# Fitting a helical minibinder to archaeal ribonuclease P protein component 2

A protein surface that mixes exposed hydrocarbon with charged groups poses a problem of compensation: a partner must cover the nonpolar atoms while making up for the water it strips from the polar ones. This site on archaeal ribonuclease P protein component 2 presented such a mixture, spread across helices, strands and loops.

Target sequence: MAAKKKSLNPIPLSLRGKKRYVKFRLLSPRAFSEKELWESVLATFGSIFGGKGVADQRLWLIKWIPEKSEGIVRCSMEETEGVKAGLLFVDKISGVPVIPLIVKVSGSVKKLK

Starting minibinder, 78 residues: QEEAELPAEIMAMSEAQLERRVQEFYNFFLSMGRPDLAQIMARNVAILKRQSRRRRRILLRKYVAAAPTLEAKLRAQQ

This is the structural model for those sequences.
Amino acid sequence: MAAKKKSLNPIPLSLRGKKRYVKFRLLSPRAFSEKELWESVLATFGSIFGGKGVADQRLWLIKWIPEKSEGIVRCSMEETEGVKAGLLFVDKISGVPVIPLIVKVSGSVKKLK
Amino acid sequence: QEEAELPAEIMAMSEAQLERRVQEFYNFFLSMGRPDLAQIMARNVAILKRQSRRRRRILLRKYVAAAPTLEAKLRAQQ
Repeated sequence: MAAKKKSLNPIPLSLRGKKRYVKFRLLSPRAFSEKELWESVLATFGSIFGGKGVADQRLWLIKWIPEKSEGIVRCSMEETEGVKAGLLFVDKISGVPVIPLIVKVSGSVKKLK
Repeated sequence: QEEAELPAEIMAMSEAQLERRVQEFYNFFLSMGRPDLAQIMARNVAILKRQSRRRRRILLRKYVAAAPTLEAKLRAQQ
């Protein structure tokens, strides 16, 4: 591929917009719906990072398994450490206390079992 | 398995060292006007004290690992 000066930015597409996937689990007394979970995550992240900060993370819920209290979020590669850190501060879902754990980080969903 | 992501220096820290570093992070939150975040961290560590010393130590390590990133983010918001 001739990735030289033909574009204003010769940075390979694979370096722009790289994603990371964070698998996490909750210690919790009950299961939560996807909606309940995600509202809590977004409220927590908005409180810590602000609206622009969360937008920059390109945060997206890829999977949520209520009966296991396990999920996978996608984010921009450069925001991975912030996302891992923010998840540690999700403390309640629908008023019910939870404790989040970070299980695994990967560049590929297939590597997260 | 949760430990596979952490730097060797954090994995080598004693429980006392981890607690001291988490206290510093706690105090950072207070200095930033975020006692809510400080309280969440303290609550979670306290709950695990009765449930599992191993999980408490893992959580302490996770908070120690998270501190540089959140400190930078919160300072940048001032």

All structures and outcomes described here were computational predictions, and none was tested in the laboratory.

At the start, binder residues F25, F29, L37, I40, Y63 and L70, from helices 2, 3 and 4, surrounded target F89. Binder helix 3 also lay against target I99, and the binder's N-terminal loop reached the strand carrying target L101. Each variant was compared with the parent sequence, meaning the best design up to that point.

## E2->Q and L37->H

The binder replacements E2->Q and L37->H gave a variant that was far less likely to bind, by the model. Loop residue E2 had rested on target L101, and L37 in helix 3 had covered target I48 and F89. No reliable placement emerged for the variant. Polar histidine may have suited that hydrophobic patch poorly, but the effects of the replacements could not be separated.

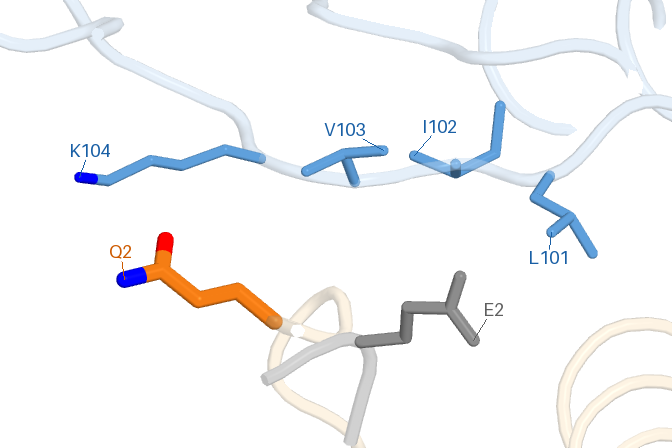
E2->Q overlaid on the parent pose near target L101 to K104, with the old side chain gray, the new one orange and target residues blue. Only one of the repeated predictions is pictured each time, with dashes for its possible hydrogen bonds; some don't hold up in repeat predictions, and the text doesn't count them.

## E2->N and Y63->K

Pairing E2->N with Y63->K made predicted binding far less likely. Binder E2 had touched target L101, while Y63 in helix 4 lay against target L88 and F89 and hydrogen-bonded to the L88 backbone. The new complex could not be modelled with confidence. Trading an aromatic ring for a charge was a plausible cause, though the loop change may have contributed.

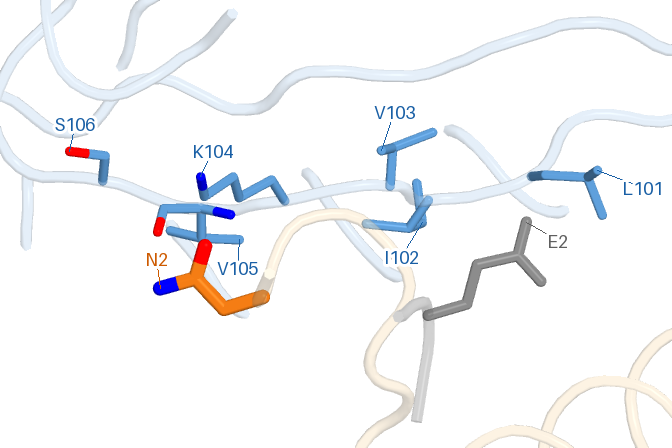
E2->N overlaid on the parent pose, beside target L101 to S106.

## N44->H and L70->K

With N44->H and L70->K, the model judged binding much less likely. In the parent, N44 of helix 3 met target I99, and L70 of helix 4 sat among target F49, A85 and F89. The variant had no dependable pose. Burying lysine among those nonpolar groups would be costly, although the larger residue at position 44 could also have interfered.

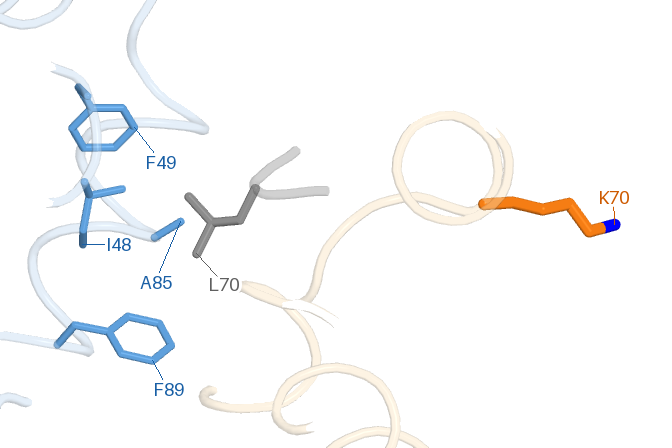
L70->K superimposed on the parent pose, with target I48, F49, A85 and F89.

## L48->D and A66->K

The variant carrying L48->D and A66->K was predicted to be far less likely to bind. In helix 3, L48 had covered target I99, whereas aspartate kept no consistent contact. In helix 4, A66 had touched target A85; lysine also reached target L88 and formed a salt bridge with target E81, but pressed against the like-charged target K84. Binder F25 lost contact with target F89. Repulsion and lost hydrophobic cover may together have outweighed the new ion pair.

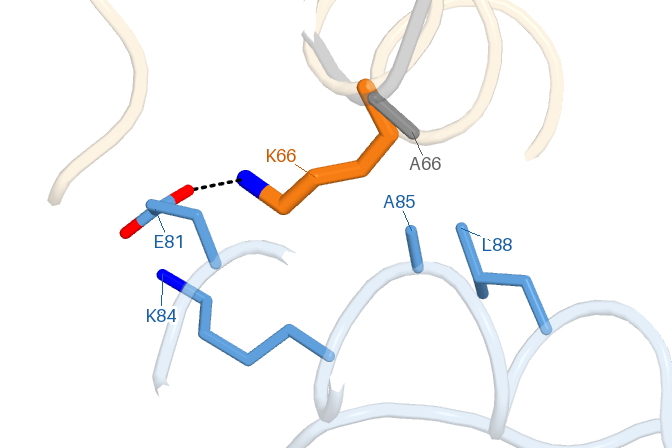
A66->K beside target E81, K84, A85 and L88.

## I40->M

On its own, I40->M left the binder far less likely to bind in the model. This helix 3 isoleucine had fitted against target F89 and D91, and with methionine the binder's position became uncertain. Since both side chains are hydrophobic, the result suggested a need for isoleucine's compact, branched shape.

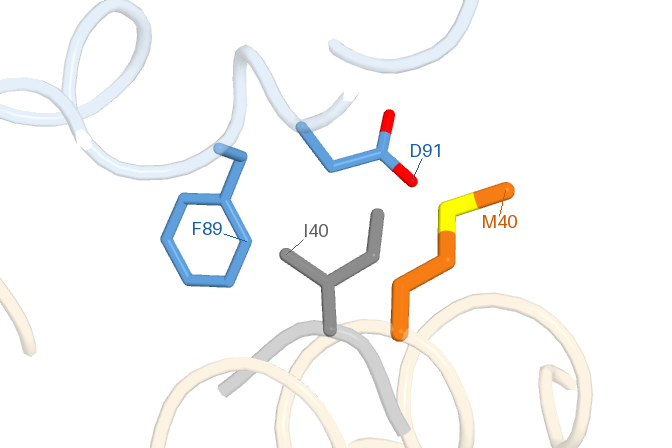
I40->M overlaid on the parent pose, next to target F89 and D91.

## Y63->H

Y63->H sharply lowered the predicted likelihood of binding. Tyrosine had covered target L88 and F89, and the histidine variant found no trustworthy placement. Histidine is aromatic but smaller and more polar, so it probably made a poor substitute against this nonpolar surface.

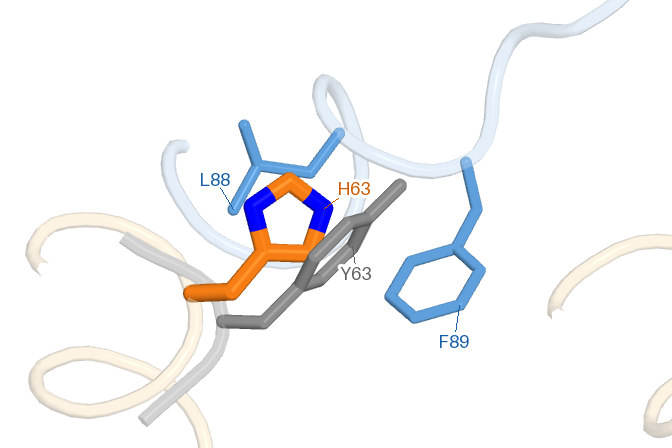
Y63->H superimposed on the parent pose, with target L88 and F89.

## L37->H and R43->E

Combining L37->H with R43->E in helix 3 made binding far less likely, by the model. Binder L37 had contacted target I48 and F89, while R43 hydrogen-bonded to the backbone of target D91 and V98. No convincing complex remained. Glutamate cannot donate hydrogen bonds as arginine does, and histidine again brought polarity to a hydrophobic patch, so either could have been responsible.

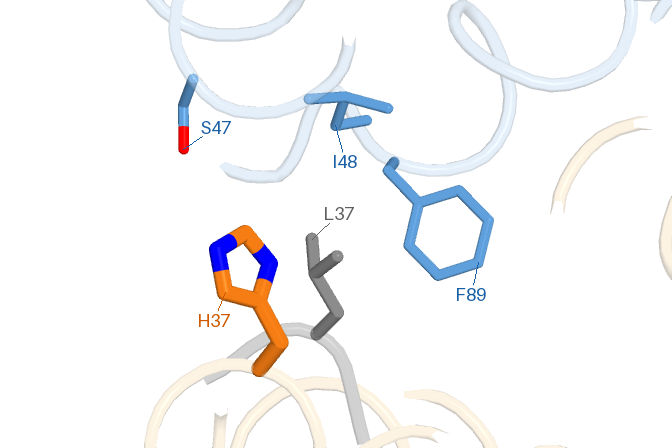
L37->H overlaid on the parent pose, near target S47, I48 and F89.

## A4->P

A4->P made the binder far more likely to bind, by the model, and this variant became the parent sequence. Neither alanine nor proline held a steady target contact from this loop position, and binder Y63 lost its hydrogen bond to the target L88 backbone. The contacts therefore did not explain the gain. Proline restricts backbone rotation and may have helped order the N-terminal loop.

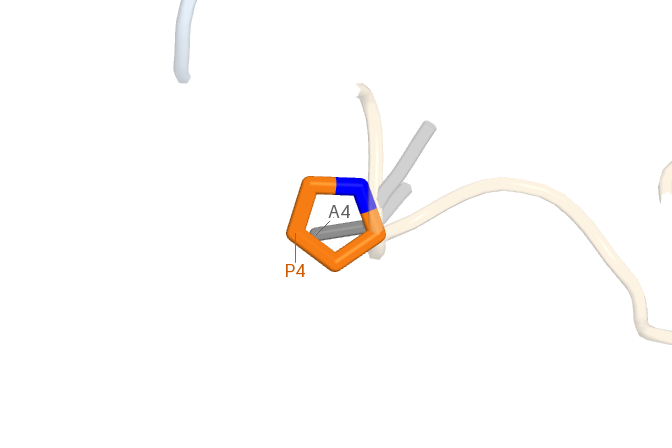
A4->P, with no target residue close enough to be drawn.

## R34->K and L37->M

Against the new parent, R34->K with L37->M was computed to be far less likely to bind. Loop residue R34 had hydrogen-bonded to the side chain and backbone of target S47, which lysine only grazed. Methionine preserved leucine's contacts with target I48 and F89. Elsewhere, binder R55 shifted from target L27 to L101, and binder K62 and Y63 gained hydrogen bonds to the backbone of target V103 and L88, respectively. Losing arginine's forked array of donors was a reasonable explanation, but was not tested alone.

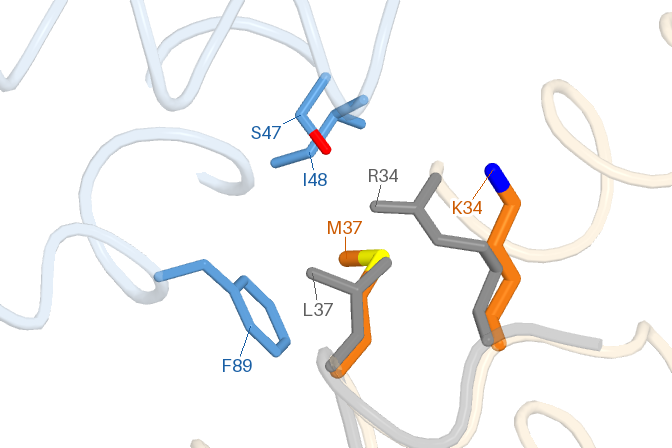
L37->M and R34->K with target S47, I48 and F89.

## L59->F

The model rated L59->F less likely to bind. In helix 4, leucine had only brushed target L88, I99 and P100, whereas phenylalanine settled against target I99 and L101. The added contact did not account for the decline, though the rigid ring may have been awkward to accommodate.

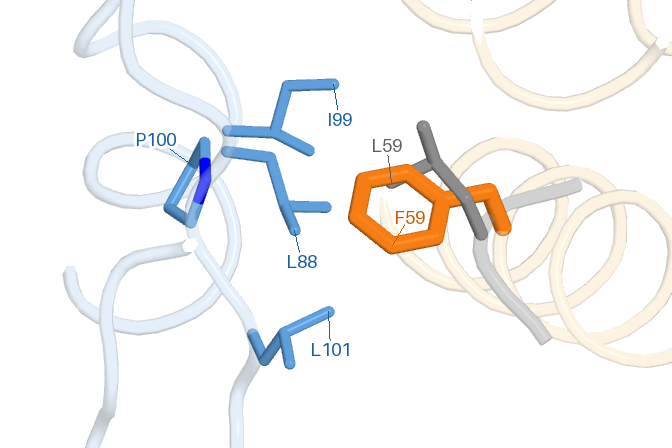
L59->F among target L88, I99, P100 and L101.

## K73->M

After K73->M, predicted binding was far less likely. This helix 4 lysine had laid its hydrocarbon stem on target F49 and formed a salt bridge with target E79. Methionine retained only the nonpolar contact, and the return of the hydrogen bond from binder Y63 to target L88 did not compensate. The comparison pointed to the positive charge as the valuable feature.

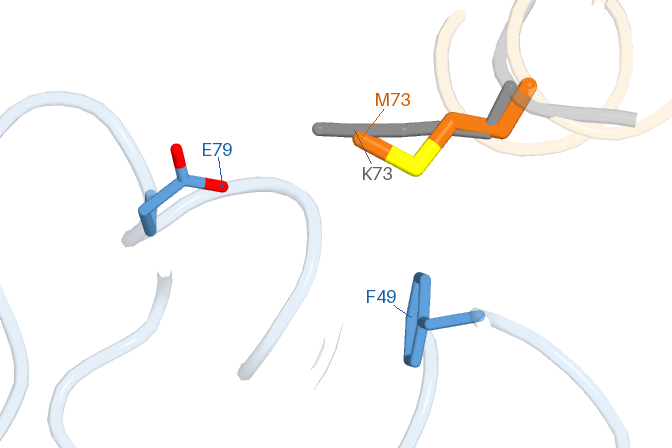
K73->M beside target F49 and E79.

## L59->G

L59->G yielded a variant much less likely to bind, according to the model. Leucine's contacts with target L88, I99 and P100 had been light, yet without it the binder could not be placed reliably. Glycine may have destabilized helix 4 or left a cavity. Together with the phenylalanine result, this suggested a preference for a medium-sized, helix-forming residue.

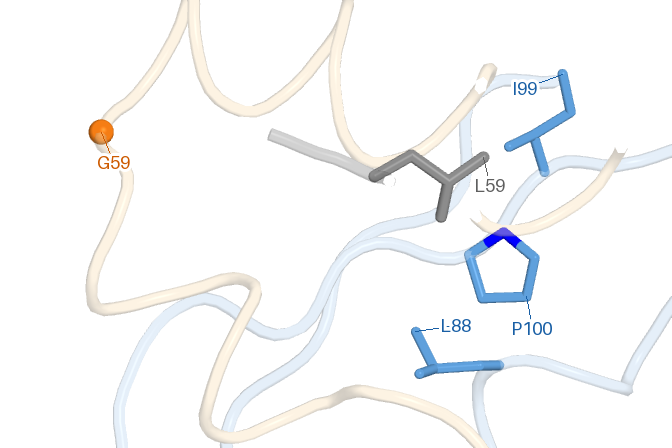
L59->G overlaid on the parent pose, near target L88, I99 and P100.

## I40->H

With I40->H, the computed likelihood of binding fell steeply. Isoleucine had lain against target F89 and D91, while the histidine variant had no well-defined pose. A flat, polar ring presumably could not reproduce the fit of the branched hydrocarbon.

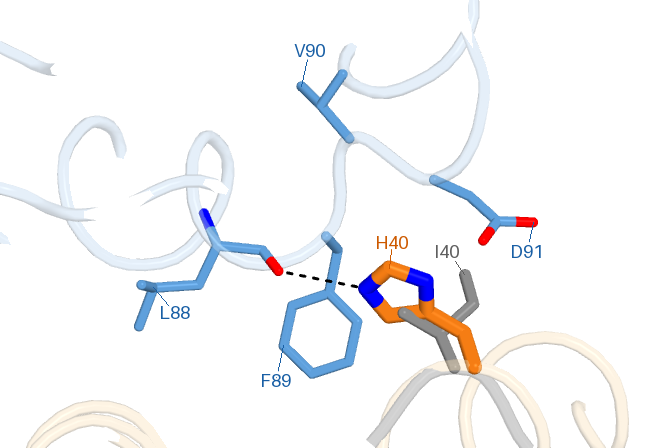
I40->H with target L88, F89, V90 and D91.

## I40->L

I40->L was far less likely to bind, by the model. Where isoleucine had met target F89 and D91, leucine made no lasting target contact. These residues are isomers that differ in where they branch. Alongside methionine and histidine, leucine thus supported the inference that this position selected for shape.

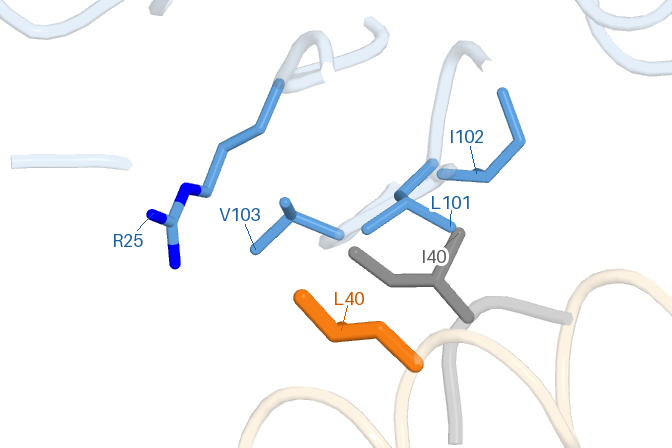
I40->L with the parent binder laid onto the new pose, near target R25, L101, I102 and V103.

## E3->D

The E3->D variant was predicted to be less likely to bind. In the N-terminal loop, glutamate had skimmed target I102 and V103, and the shorter aspartate skimmed target V105 instead. Binder Y63 regained its hydrogen bond to the target L88 backbone. These small changes offered no clear explanation.

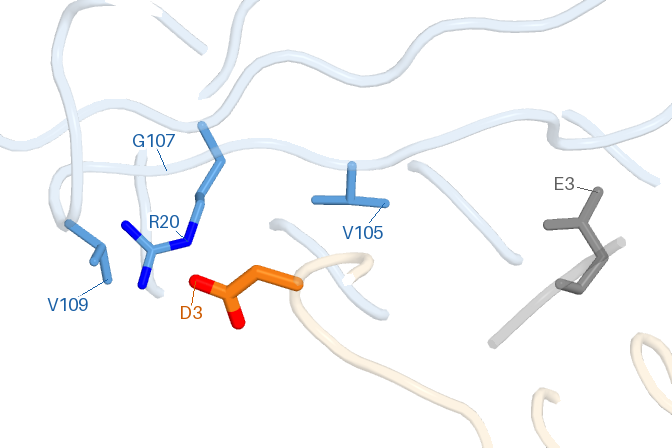
E3->D with the parent binder laid onto the new pose, near target R20, V105, G107 and V109.

## E2->D and K62->Q

Together, E2->D and K62->Q made binding more likely in the model, and both were carried into the parent sequence. Binder position 2 remained peripheral, lightly touching target V103 before and both I102 and V103 afterward. In helix 4, glutamine kept lysine's contact with target L88, reached target I102 and hydrogen-bonded to its backbone. Binder L59 also settled onto target L101. A neutral amide suits exposed strand backbone and may have supplied the benefit, although neither replacement was tried alone.

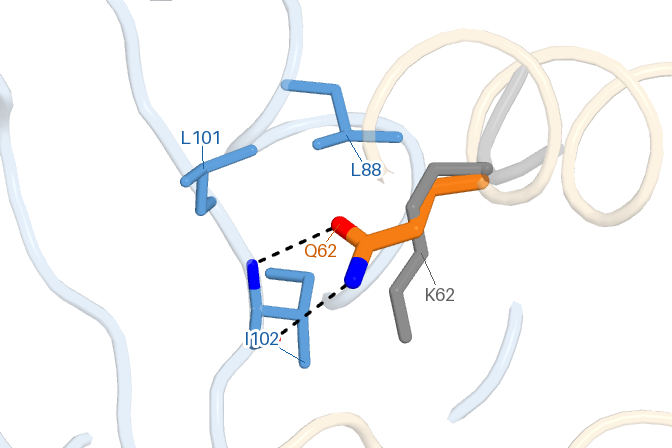
K62->Q beside target L88, L101 and I102.

## M41->I

M41->I left the predicted likelihood of binding about the same and was not retained. Both side chains rested on target F89 from helix 3. Unlike neighbouring position 40, this position appeared to accept either hydrophobic shape.

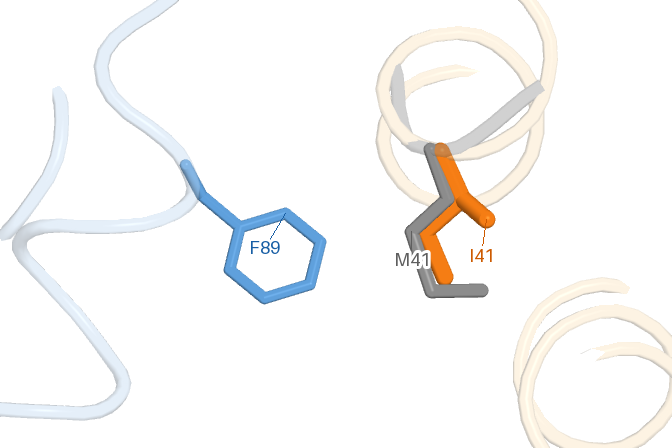
M41->I next to target F89.

## F29->W and L37->V

With F29->W and L37->V, the binder was about as likely to bind as its parent, by the model, and neither replacement was kept. Tryptophan in helix 2 maintained phenylalanine's contact with target F89. Valine also held target F89 but no longer reached target I48, and binder Q77 lost its hydrogen bond to that residue's backbone. Each change may have been tolerable, or the larger ring may have offset the smaller valine.

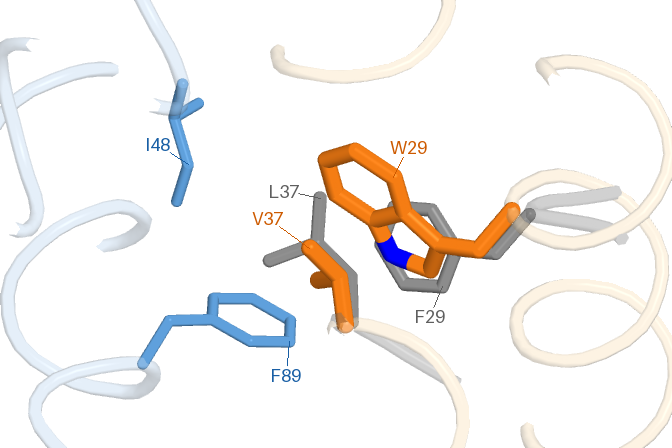
L37->V and F29->W with target I48 and F89.

## D2->N and A66->I

D2->N with A66->I made predicted binding neither clearly more nor less likely, so the parent sequence stood. Asparagine grazed target I102 and V103 as aspartate had. Isoleucine extended alanine's contact with target A85 to target K84, but binder Q62 left target L88, and binder R55 approached the like-charged target R25. Gains and losses may have cancelled.

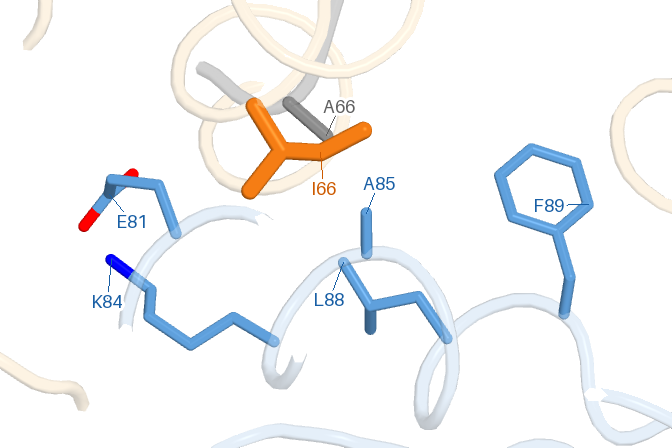
A66->I among target E81, K84, A85, L88 and F89.

## The resulting design

The best design carried E2->D, A4->P and K62->Q: QDEPELPAEIMAMSEAQLERRVQEFYNFFLSMGRPDLAQIMARNVAILKRQSRRRRRILLRQYVAAAPTLEAKLRAQQ

By the model, it was far more likely to bind than the starting design, and its interface was predicted with confidence. In this complex, binder P4 lay against target I102 and V103, contacts that had not been steady when proline was introduced.

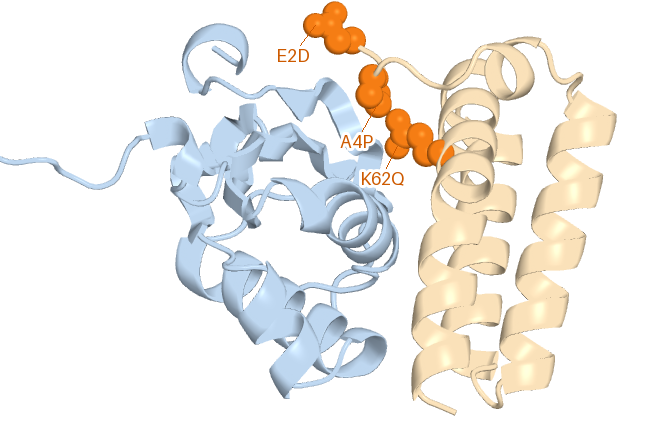
The final complex, with the target pale blue, the binder pale orange and side chains that differ from the start as orange spheres.

## What this target wanted from a binder

The predictions favored a hydrophobic enclosure for target F89, built from binder F25, F29, L37, I40, M41, Y63 and L70. Isoleucine was strongly preferred at position 40 over methionine, leucine or histidine, as was tyrosine over histidine at 63. Positions 29, 37 and 41 allowed some nonpolar variation, and leucine at 59 fared better than phenylalanine or glycine.

Around this core, the favored binder offered R34 to target S47, R43 to the backbone of target D91 and V98, and a positive K73 to target E79. It also had proline at position 4 and, introduced together with D2, a glutamine at 62 that reached the target I102 backbone. The predictions argued against putting polar or charged groups on the hydrophobic face, giving up those polar anchors, or assuming that a chemically similar side chain would fit the same space.